A binder for a helical protein surface must cover exposed hydrophobic side chains while accommodating the polar and charged groups around them. The lactose/cellobiose-specific IIA subunit of a Coriobacteriales phosphotransferase system (PTS) poses this problem, presenting phenylalanines and aliphatic residues among glutamates, arginines and serines. The binder considered here is an antibody Fv. All structures are computed, and each mutation's effect is inferred from a predicted interface rather than measured.

Target sequence: MDDMNKIEMACFEIIANVGSARSCFIEAIDLAGEGKIEEAEARVAEGEQFFLTGHAKHGEMIAQEAGGEHIDPSIILIHAEDQLMSAETFKILAGKFIDLAKKNA

Starting Fv: VH: EVQLVQSGAEVKKPGSSVKVSCKASGYSSFLYAISWVRQAPGQGLEWMGVIIALFGATNYAQKFQGRVTITADESTSTAYMELSSLRSEDTAVYYCARQDLDWGVRGVYWGQGTLVTVSS VL: NFMLTQPHSVSESPGKTVTISCTRSSGSIGSHPVQWYQQRPGSAPTTVIYENYQRPSGVPDRFSGSIDSSSNSASLTISGLKTEDEADYYCQSIDYDSLVEVFGGGTKLTVL

Modelled complex:
Amino acid sequence: MDDMNKIEMACFEIIANVGSARSCFIEAIDLAGEGKIEEAEARVAEGEQFFLTGHAKHGEMIAQEAGGEHIDPSIILIHAEDQLMSAETFKILAGKFIDLAKKNA
Amino acid sequence: EVQLVQSGAEVKKPGSSVKVSCKASGYSSFLYAISWVRQAPGQGLEWMGVIIALFGATNYAQKFQGRVTITADESTSTAYMELSSLRSEDTAVYYCARQDLDWGVRGVYWGQGTLVTVSS
Amino acid sequence: NFMLTQPHSVSESPGKTVTISCTRSSGSIGSHPVQWYQQRPGSAPTTVIYENYQRPSGVPDRFSGSIDSSSNSASLTISGLKTEDEADYYCQSIDYDSLVEVFGGGTKLTVL
């Protein structure tokens, strides 16, 4: 792993992991729409594992800044932040769609 | 949809180097990985290394460390793999594979392969 | 730092269902997405499953992927087997924090 600095690597890890999480959450929404509630819930749990991995890397960056090491803003850092928020939003939506599907069952 | 086109087949002598290109066309994402994978006759897929094109960050399989160099030229949408100190056991089909890692399109696309033959 | 182990070969009759396993030796199979590739003789690999479950455009829905946390494995399931499905199949995963990719050893599917 040459040439990538620690911040760029952290951003890459966040984007890759929360992107995988979002794919799971979107599939959970599709499964809920098909009435496959148990499968949808399992898919949310799987997505949550990816999400926690990306979230943990983000937390390390926050802890670094709180400890006094400034992190300069950059476009790739902003993109990592927006992908984290996007994945969290789809997690919440997947839960709502599962709840809706349960009520219609 | 991304399409990957690789350079043509090559015949090389032992001790020389080969540089294979992989040009992407079609849909593009700014955050993607290009992996190089080879397949010797009758064998499985063997990972050689990867580049994260935006950052130029690379990692190589330990077996090829010191002999392989992977680069990317964003201006031409082309990645390259150079393998040096060729031996007869390096005879294989060399593939590039691209994985888009950003939101939206995260599929994996394969090049058609480049046969490299190493013989006296 | 991890291995992906596949059976060397599987066979089944046309119209039946086959499952090809891919077991991860260390770390959780669910930590990074698993891809599945099909390679017919003389051809480049093509993707049949990406991100554990997703089918690229043009891949029939009789191909499906799954993850089993308890056995730490991924699986490719092909239902309604056709003779054209006869190929080698590879699983693959990436460890993003180290940029290490691992391919399974491949499974030859024979359709009898």

The prefixes H: and L: mark the heavy and light chains, each numbered sequentially; target residues carry no prefix. Initially, H:Leu31, H:Ile52, H:Leu101, L:Tyr96 and L:Leu99 surround Phe12, while CDR-L2 hydrogen-bonds to Ser23, Glu27 and Glu46. Each variant is compared with the parent sequence, the best design up to that point.

The first variant combines H:Leu101Asn and H:Asp102Thr in CDR-H3, where the leucine rests against Phe12 and the aspartate hydrogen-bonds to His79. The pair is predicted to be strongly deleterious. No reliable binding geometry emerges. Lost hydrophobic contact with Phe12 may contribute, but the two effects cannot be separated.

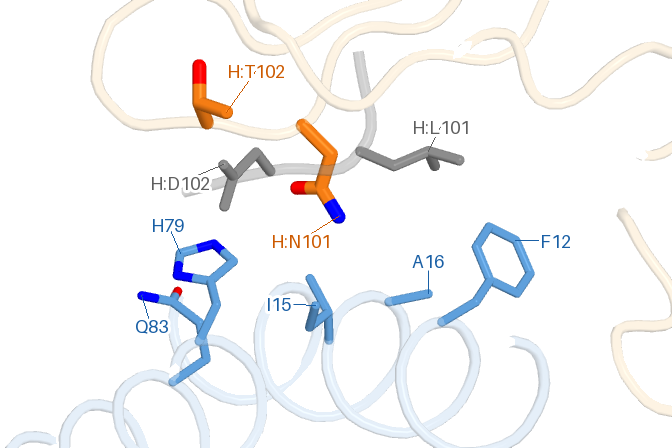
H:Leu101Asn and H:Asp102Thr overlaid on the parent's pose near Phe12 and His79, with old side chains gray, new ones orange and target residues blue. These views use one predicted model apiece and draw its polar contacts as dashes; a bond that most other predictions lack is treated as absent in the text.

H:Ile52Tyr replaces a CDR-H2 isoleucine that also lies against Phe12. This mutation is expected to reduce affinity greatly. The complex cannot be modelled with confidence, although a plausible explanation is that the long phenolic side chain does not fit a space suited to a compact aliphatic one.

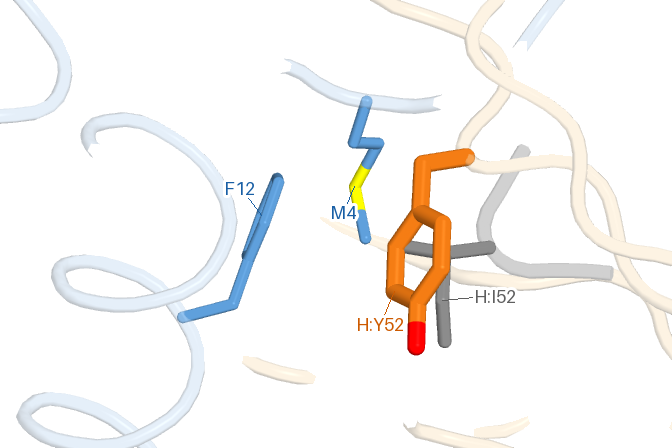
H:Ile52Tyr with target Met4 and Phe12.

In CDR-L2, L:Asn52Ser shortens a residue that only grazes Phe50. The change is predicted to be beneficial and enters the parent sequence. Serine makes equally little contact, but L:Tyr53 now packs against Cys24 and L:Gln54 against Ser23, suggesting that the smaller residue lets its neighbors settle onto the helix.

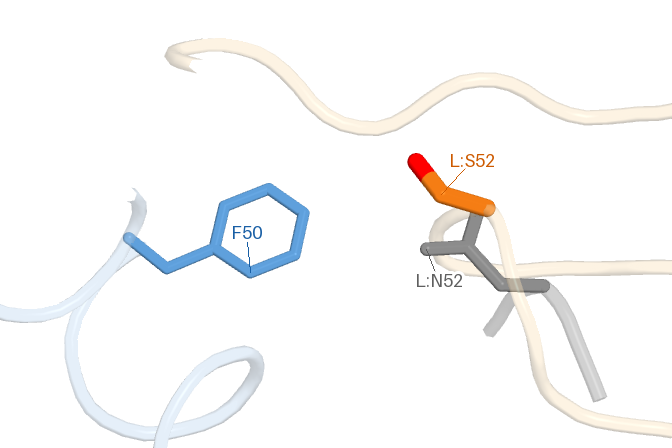
L:Asn52Ser beside target Phe50.

H:Ala57Ile enlarges a CDR-H2 residue that has no consistent target contact in the current parent. Enhanced affinity is expected, and the mutation is retained. Isoleucine reaches Asn5 and Met9, and H:Ile52 also meets Met9, although L:Leu99 leaves Phe12. The branched side chain probably covers surface that a methyl group cannot reach.

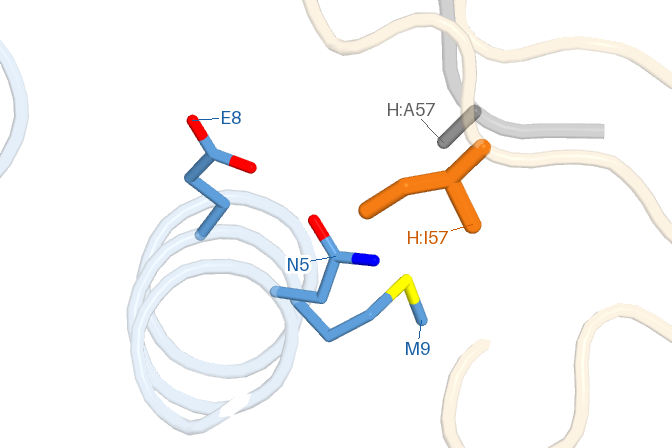
H:Ala57Ile with target Asn5, Glu8 and Met9.

The next variant pairs L:Tyr53His with L:Asp97Ser. The CDR-L2 tyrosine lies against Cys24, Arg43 and Glu46, while the CDR-L3 aspartate brushes Glu13. Together they are predicted to be beneficial, and both are carried forward. Histidine contacts Glu27 and hydrogen-bonds to Arg43 and Glu46, and serine hydrogen-bonds to Glu13. L:Leu99 returns to Phe12, though some other contacts lapse. Histidine's ability to donate and accept hydrogen bonds may suit its mixed-charge surroundings, and serine may relieve repulsion between carboxylates; neither can be credited alone.

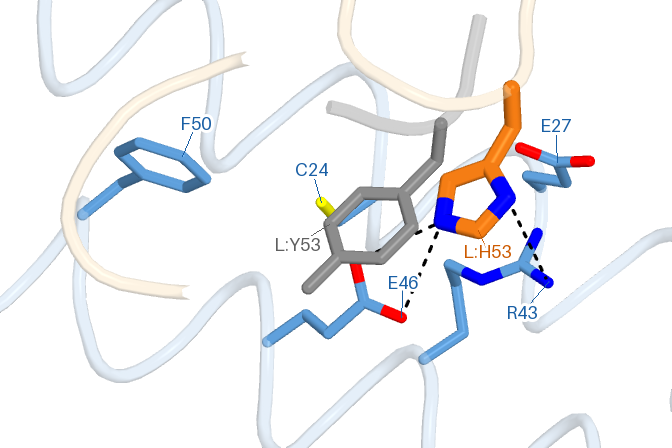
L:Tyr53His among target Cys24, Glu27, Arg43 and Glu46.

L:Ser97Arg exchanges that serine, with its hydrogen bond to Glu13, for a cation. The variant is expected to have reduced affinity, even though arginine forms a salt bridge with Glu13. The cost of desolvating and ordering a long side chain may outweigh the attraction.

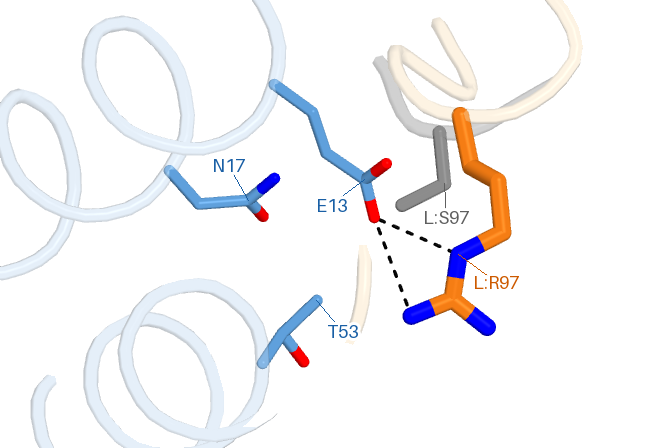
L:Ser97Arg with target Glu13, Asn17 and Thr53.

H:Asp102Arg reverses the charge of the CDR-H3 residue that hydrogen-bonds to His79. A deleterious effect is predicted. Arginine gives up that bond and makes only glancing contact with Arg22, whose like charge may make this an unfavorable place for a cation.

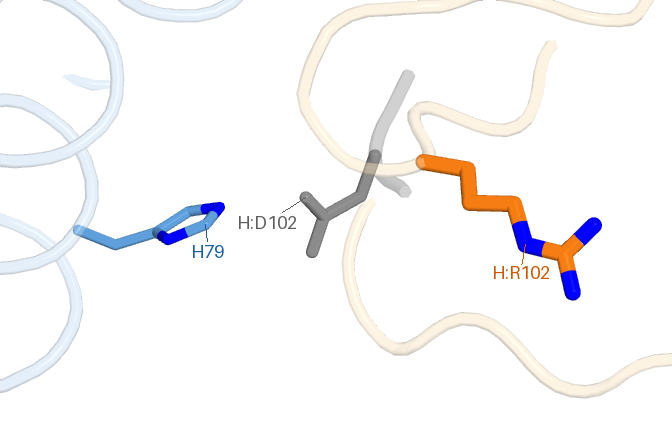
H:Asp102Arg near target His79.

In CDR-L1, L:His32Pro replaces a histidine at the fringe of Phe50. This is predicted to be deleterious. Proline makes no persistent contact, and CDR-L3 loses both the L:Ser97 bond to Glu13 and the L:Leu99 contact with Phe12. The effect therefore seems indirect, perhaps a change in one loop's shape passed on to its neighbor.

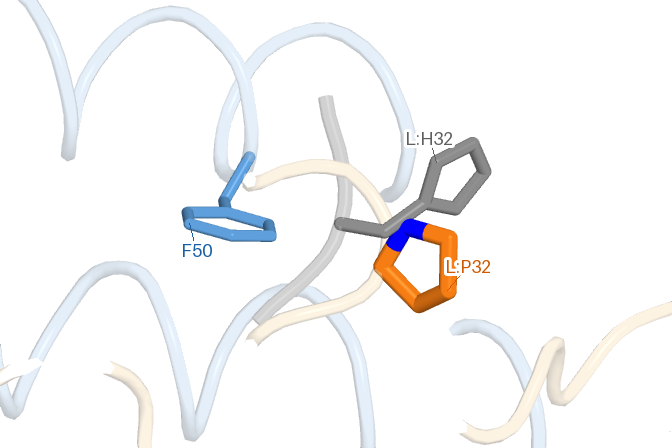
L:His32Pro near target Phe50.

H:Ser28Pro places proline in CDR-H1, at a serine that does not consistently touch the target. The mutation is predicted to be neutral, and the parent sequence stays unchanged. Proline likewise remains clear of the target. The bond from H:Asp102 to His79 disappears, which suggests that this bond contributes little by itself.

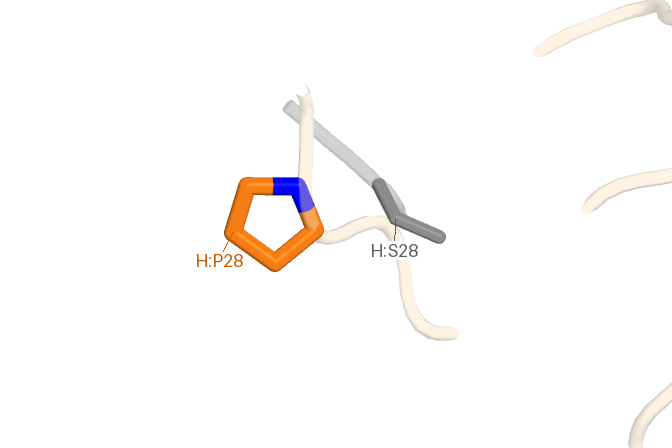
H:Ser28Pro, with no target residue close enough to draw.

H:Ile52Asn substitutes an amide of similar size for the isoleucine against Phe12. A large reduction in affinity is expected. Asparagine still touches Phe12, while elsewhere H:Trp103 gains contact with Ile26 and L:Glu51 loses a hydrogen bond to Ser20. Taken with the tyrosine variant, this implies that the position needs a side chain both compact and nonpolar.

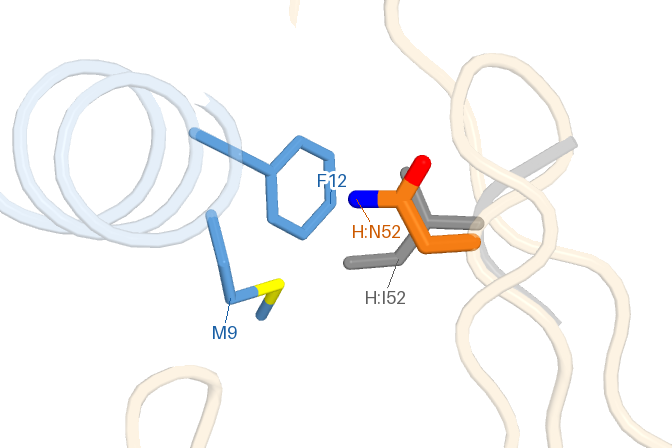
H:Ile52Asn with target Met9 and Phe12.

H:Leu101Phe makes another of Phe12's aliphatic partners aromatic. It is expected to enhance affinity and joins the parent sequence. The ring spans Phe12 and Ala16, probably burying more hydrophobic surface. New hydrogen bonds link L:Ser97 to Asn17 and the L:Ser31 backbone to Gln49, while H:Asp102 loses its bond to His79.

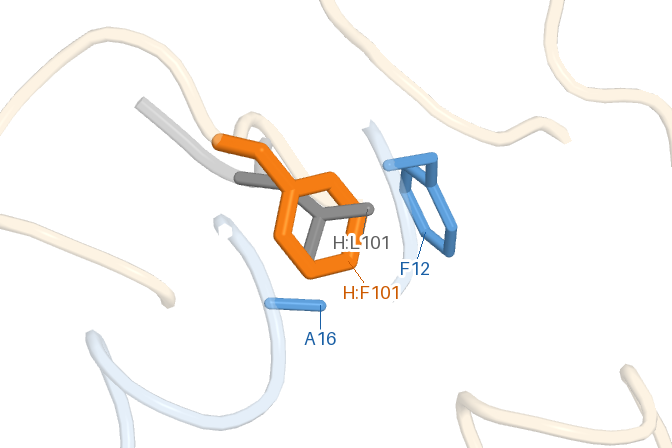
H:Leu101Phe with target Phe12 and Ala16.

H:Leu31Trp and H:Ile57Ser are introduced together. The CDR-H1 leucine covers Phe12 and Ile15, and the isoleucine lies along Asn5, Glu8 and Met9. The combination is predicted to be severely deleterious. Tryptophan contacts Ile76 and His79 instead, serine scarcely reaches Asn5 and Met9, and H:Arg106 loses its hydrogen bonds to the backbone of Ile15 and Ala16. Either mutation could be responsible, since each gives up existing packing.

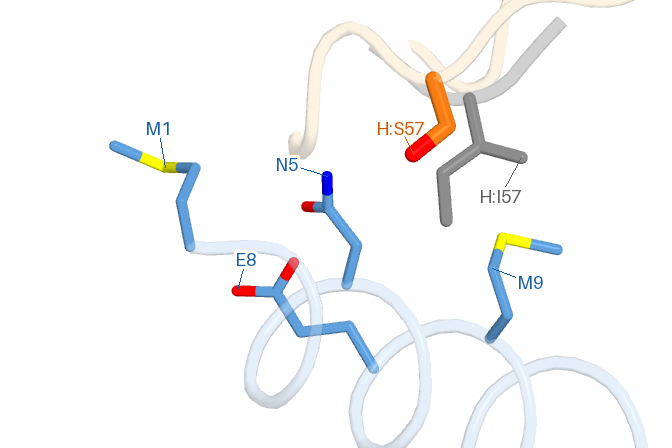
H:Ile57Ser with target Met1, Asn5, Glu8 and Met9.

Another double variant carries H:Gly104Trp and L:Glu51Ser. The CDR-H3 glycine lightly touches Arg22, and the CDR-L2 glutamate hydrogen-bonds to Ser20. Affinity is expected to fall. Tryptophan packs against Arg22 and Ile26, but serine hardly reaches Ser20, and H:Arg106 again loses both bonds to the target backbone. The added packing apparently fails to offset these losses, whichever mutation causes them.

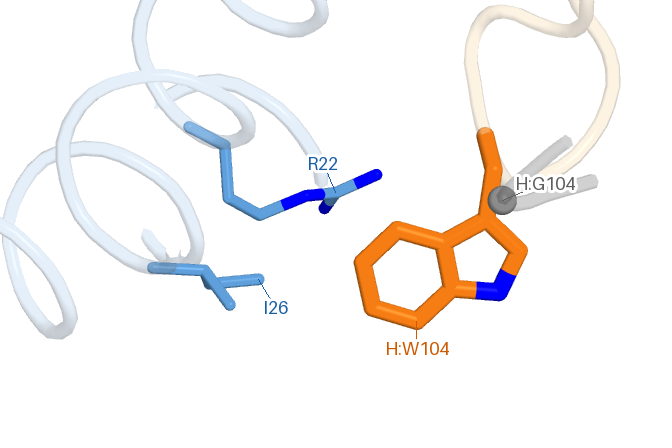
H:Gly104Trp with target Arg22 and Ile26.

H:Asp102Leu and L:Tyr96Phe each remove a polar group. The aspartate now makes only marginal contact with His79, while the CDR-L3 tyrosine covers Phe12 and Ala16. This pair is predicted to be deleterious. Both replacements keep the same partners, so their own contacts do not explain the result. Elsewhere, H:Arg106 loses its bond to Ile15 and its packing against Ala16, and H:Ile57 leaves Glu8.

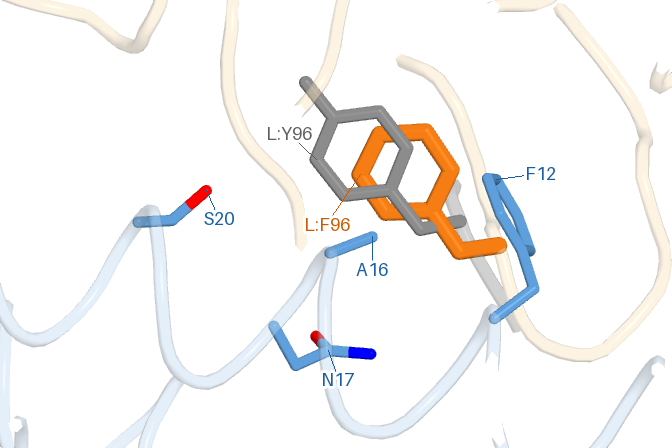
L:Tyr96Phe with target Phe12, Ala16, Asn17 and Ser20.

L:Pro33Leu alters the CDR-L1 proline that sits against Phe50. The mutation is expected to reduce affinity. Leucine retains Phe50 and adds Ser20, but the L:Ser31 bond to Gln49 and the H:Arg106 bond to Ile15 are lost. Greater bulk, or release of proline's backbone constraint, may shift the surrounding loops.

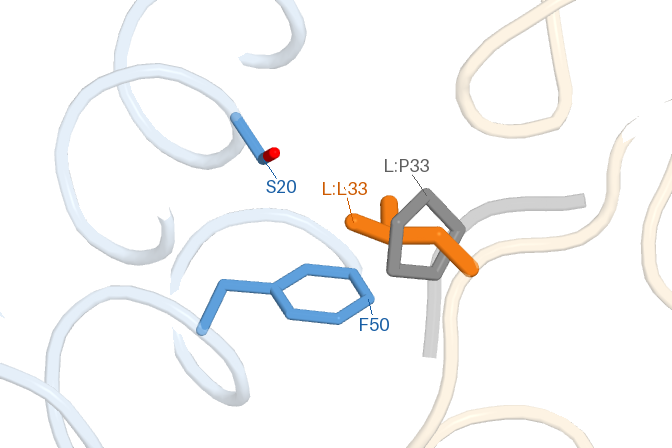
L:Pro33Leu with target Ser20 and Phe50.

H:Phe101Tyr and L:Pro33Trp together change the ring over Phe12 and Ala16 and the proline against Phe50. The predicted effect is strongly deleterious. Tyrosine keeps both partners, and tryptophan touches Ala16, Ser20 and Phe50, with a hydrogen bond to Ser20. However, H:Arg106 loses its bond to Ile15 and its packing against Ala16. Crowding by tryptophan would agree with the leucine variant, though the added tyrosine hydroxyl may also carry a cost.

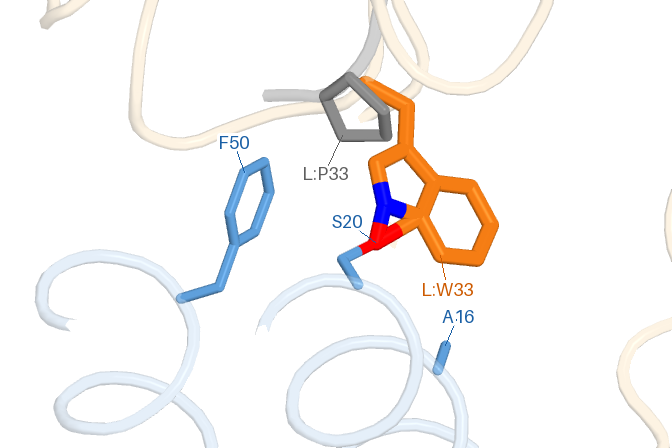
L:Pro33Trp with target Ala16, Ser20 and Phe50.

The best design of the series contains H:Ala57Ile, H:Leu101Phe, L:Asn52Ser, L:Tyr53His and L:Asp97Ser. Its interface is modelled with confidence, and these mutations together are expected to enhance affinity greatly over the starting Fv.

Final Fv: VH: EVQLVQSGAEVKKPGSSVKVSCKASGYSSFLYAISWVRQAPGQGLEWMGVIIALFGITNYAQKFQGRVTITADESTSTAYMELSSLRSEDTAVYYCARQDFDWGVRGVYWGQGTLVTVSS VL: NFMLTQPHSVSESPGKTVTISCTRSSGSIGSHPVQWYQQRPGSAPTTVIYESHQRPSGVPDRFSGSIDSSSNSASLTISGLKTEDEADYYCQSIDYSSLVEVFGGGTKLTVL

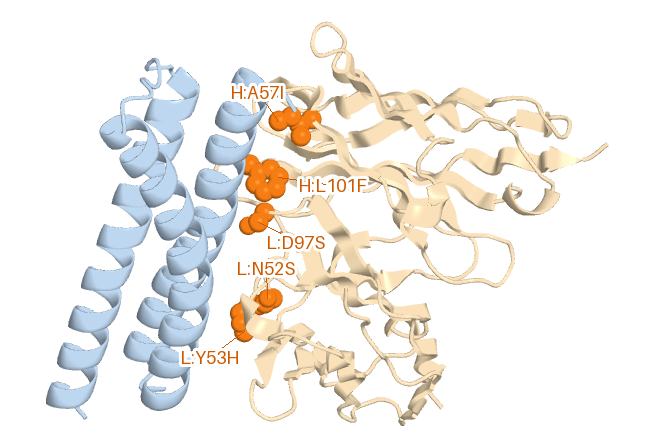
The final complex, with the target pale blue, the binder pale orange and side chains that differ from the start shown as orange spheres.

Against this target, the predictions favor a closely fitted hydrophobic enclosure of Phe12. It consists of aliphatic H:Leu31, H:Ile52 and L:Leu99, together with aromatic H:Phe101 and L:Tyr96, which also cover Ala16. Branched, nonpolar H:Ile57 extends the packing to Asn5 and Met9, and compact L:Pro33 meets Phe50. Around this core, the favored design offers hydrogen-bonding groups: L:Ser97 to Glu13 and Asn17, L:Glu51 to Ser20, L:His53 to Arg43 and Glu46, and H:Arg106 to the backbone of Ile15 and Ala16. The small L:Ser52 appears to help indirectly.

The predictions disfavor a polar or bulky replacement for H:Ile52, larger residues in place of L:Pro33, proline in place of L:His32, and arginine in place of L:Ser97 or H:Asp102. A new contact is best weighed against what it displaces, since several variants that add contacts also disturb H:Arg106 and are predicted to bind less well.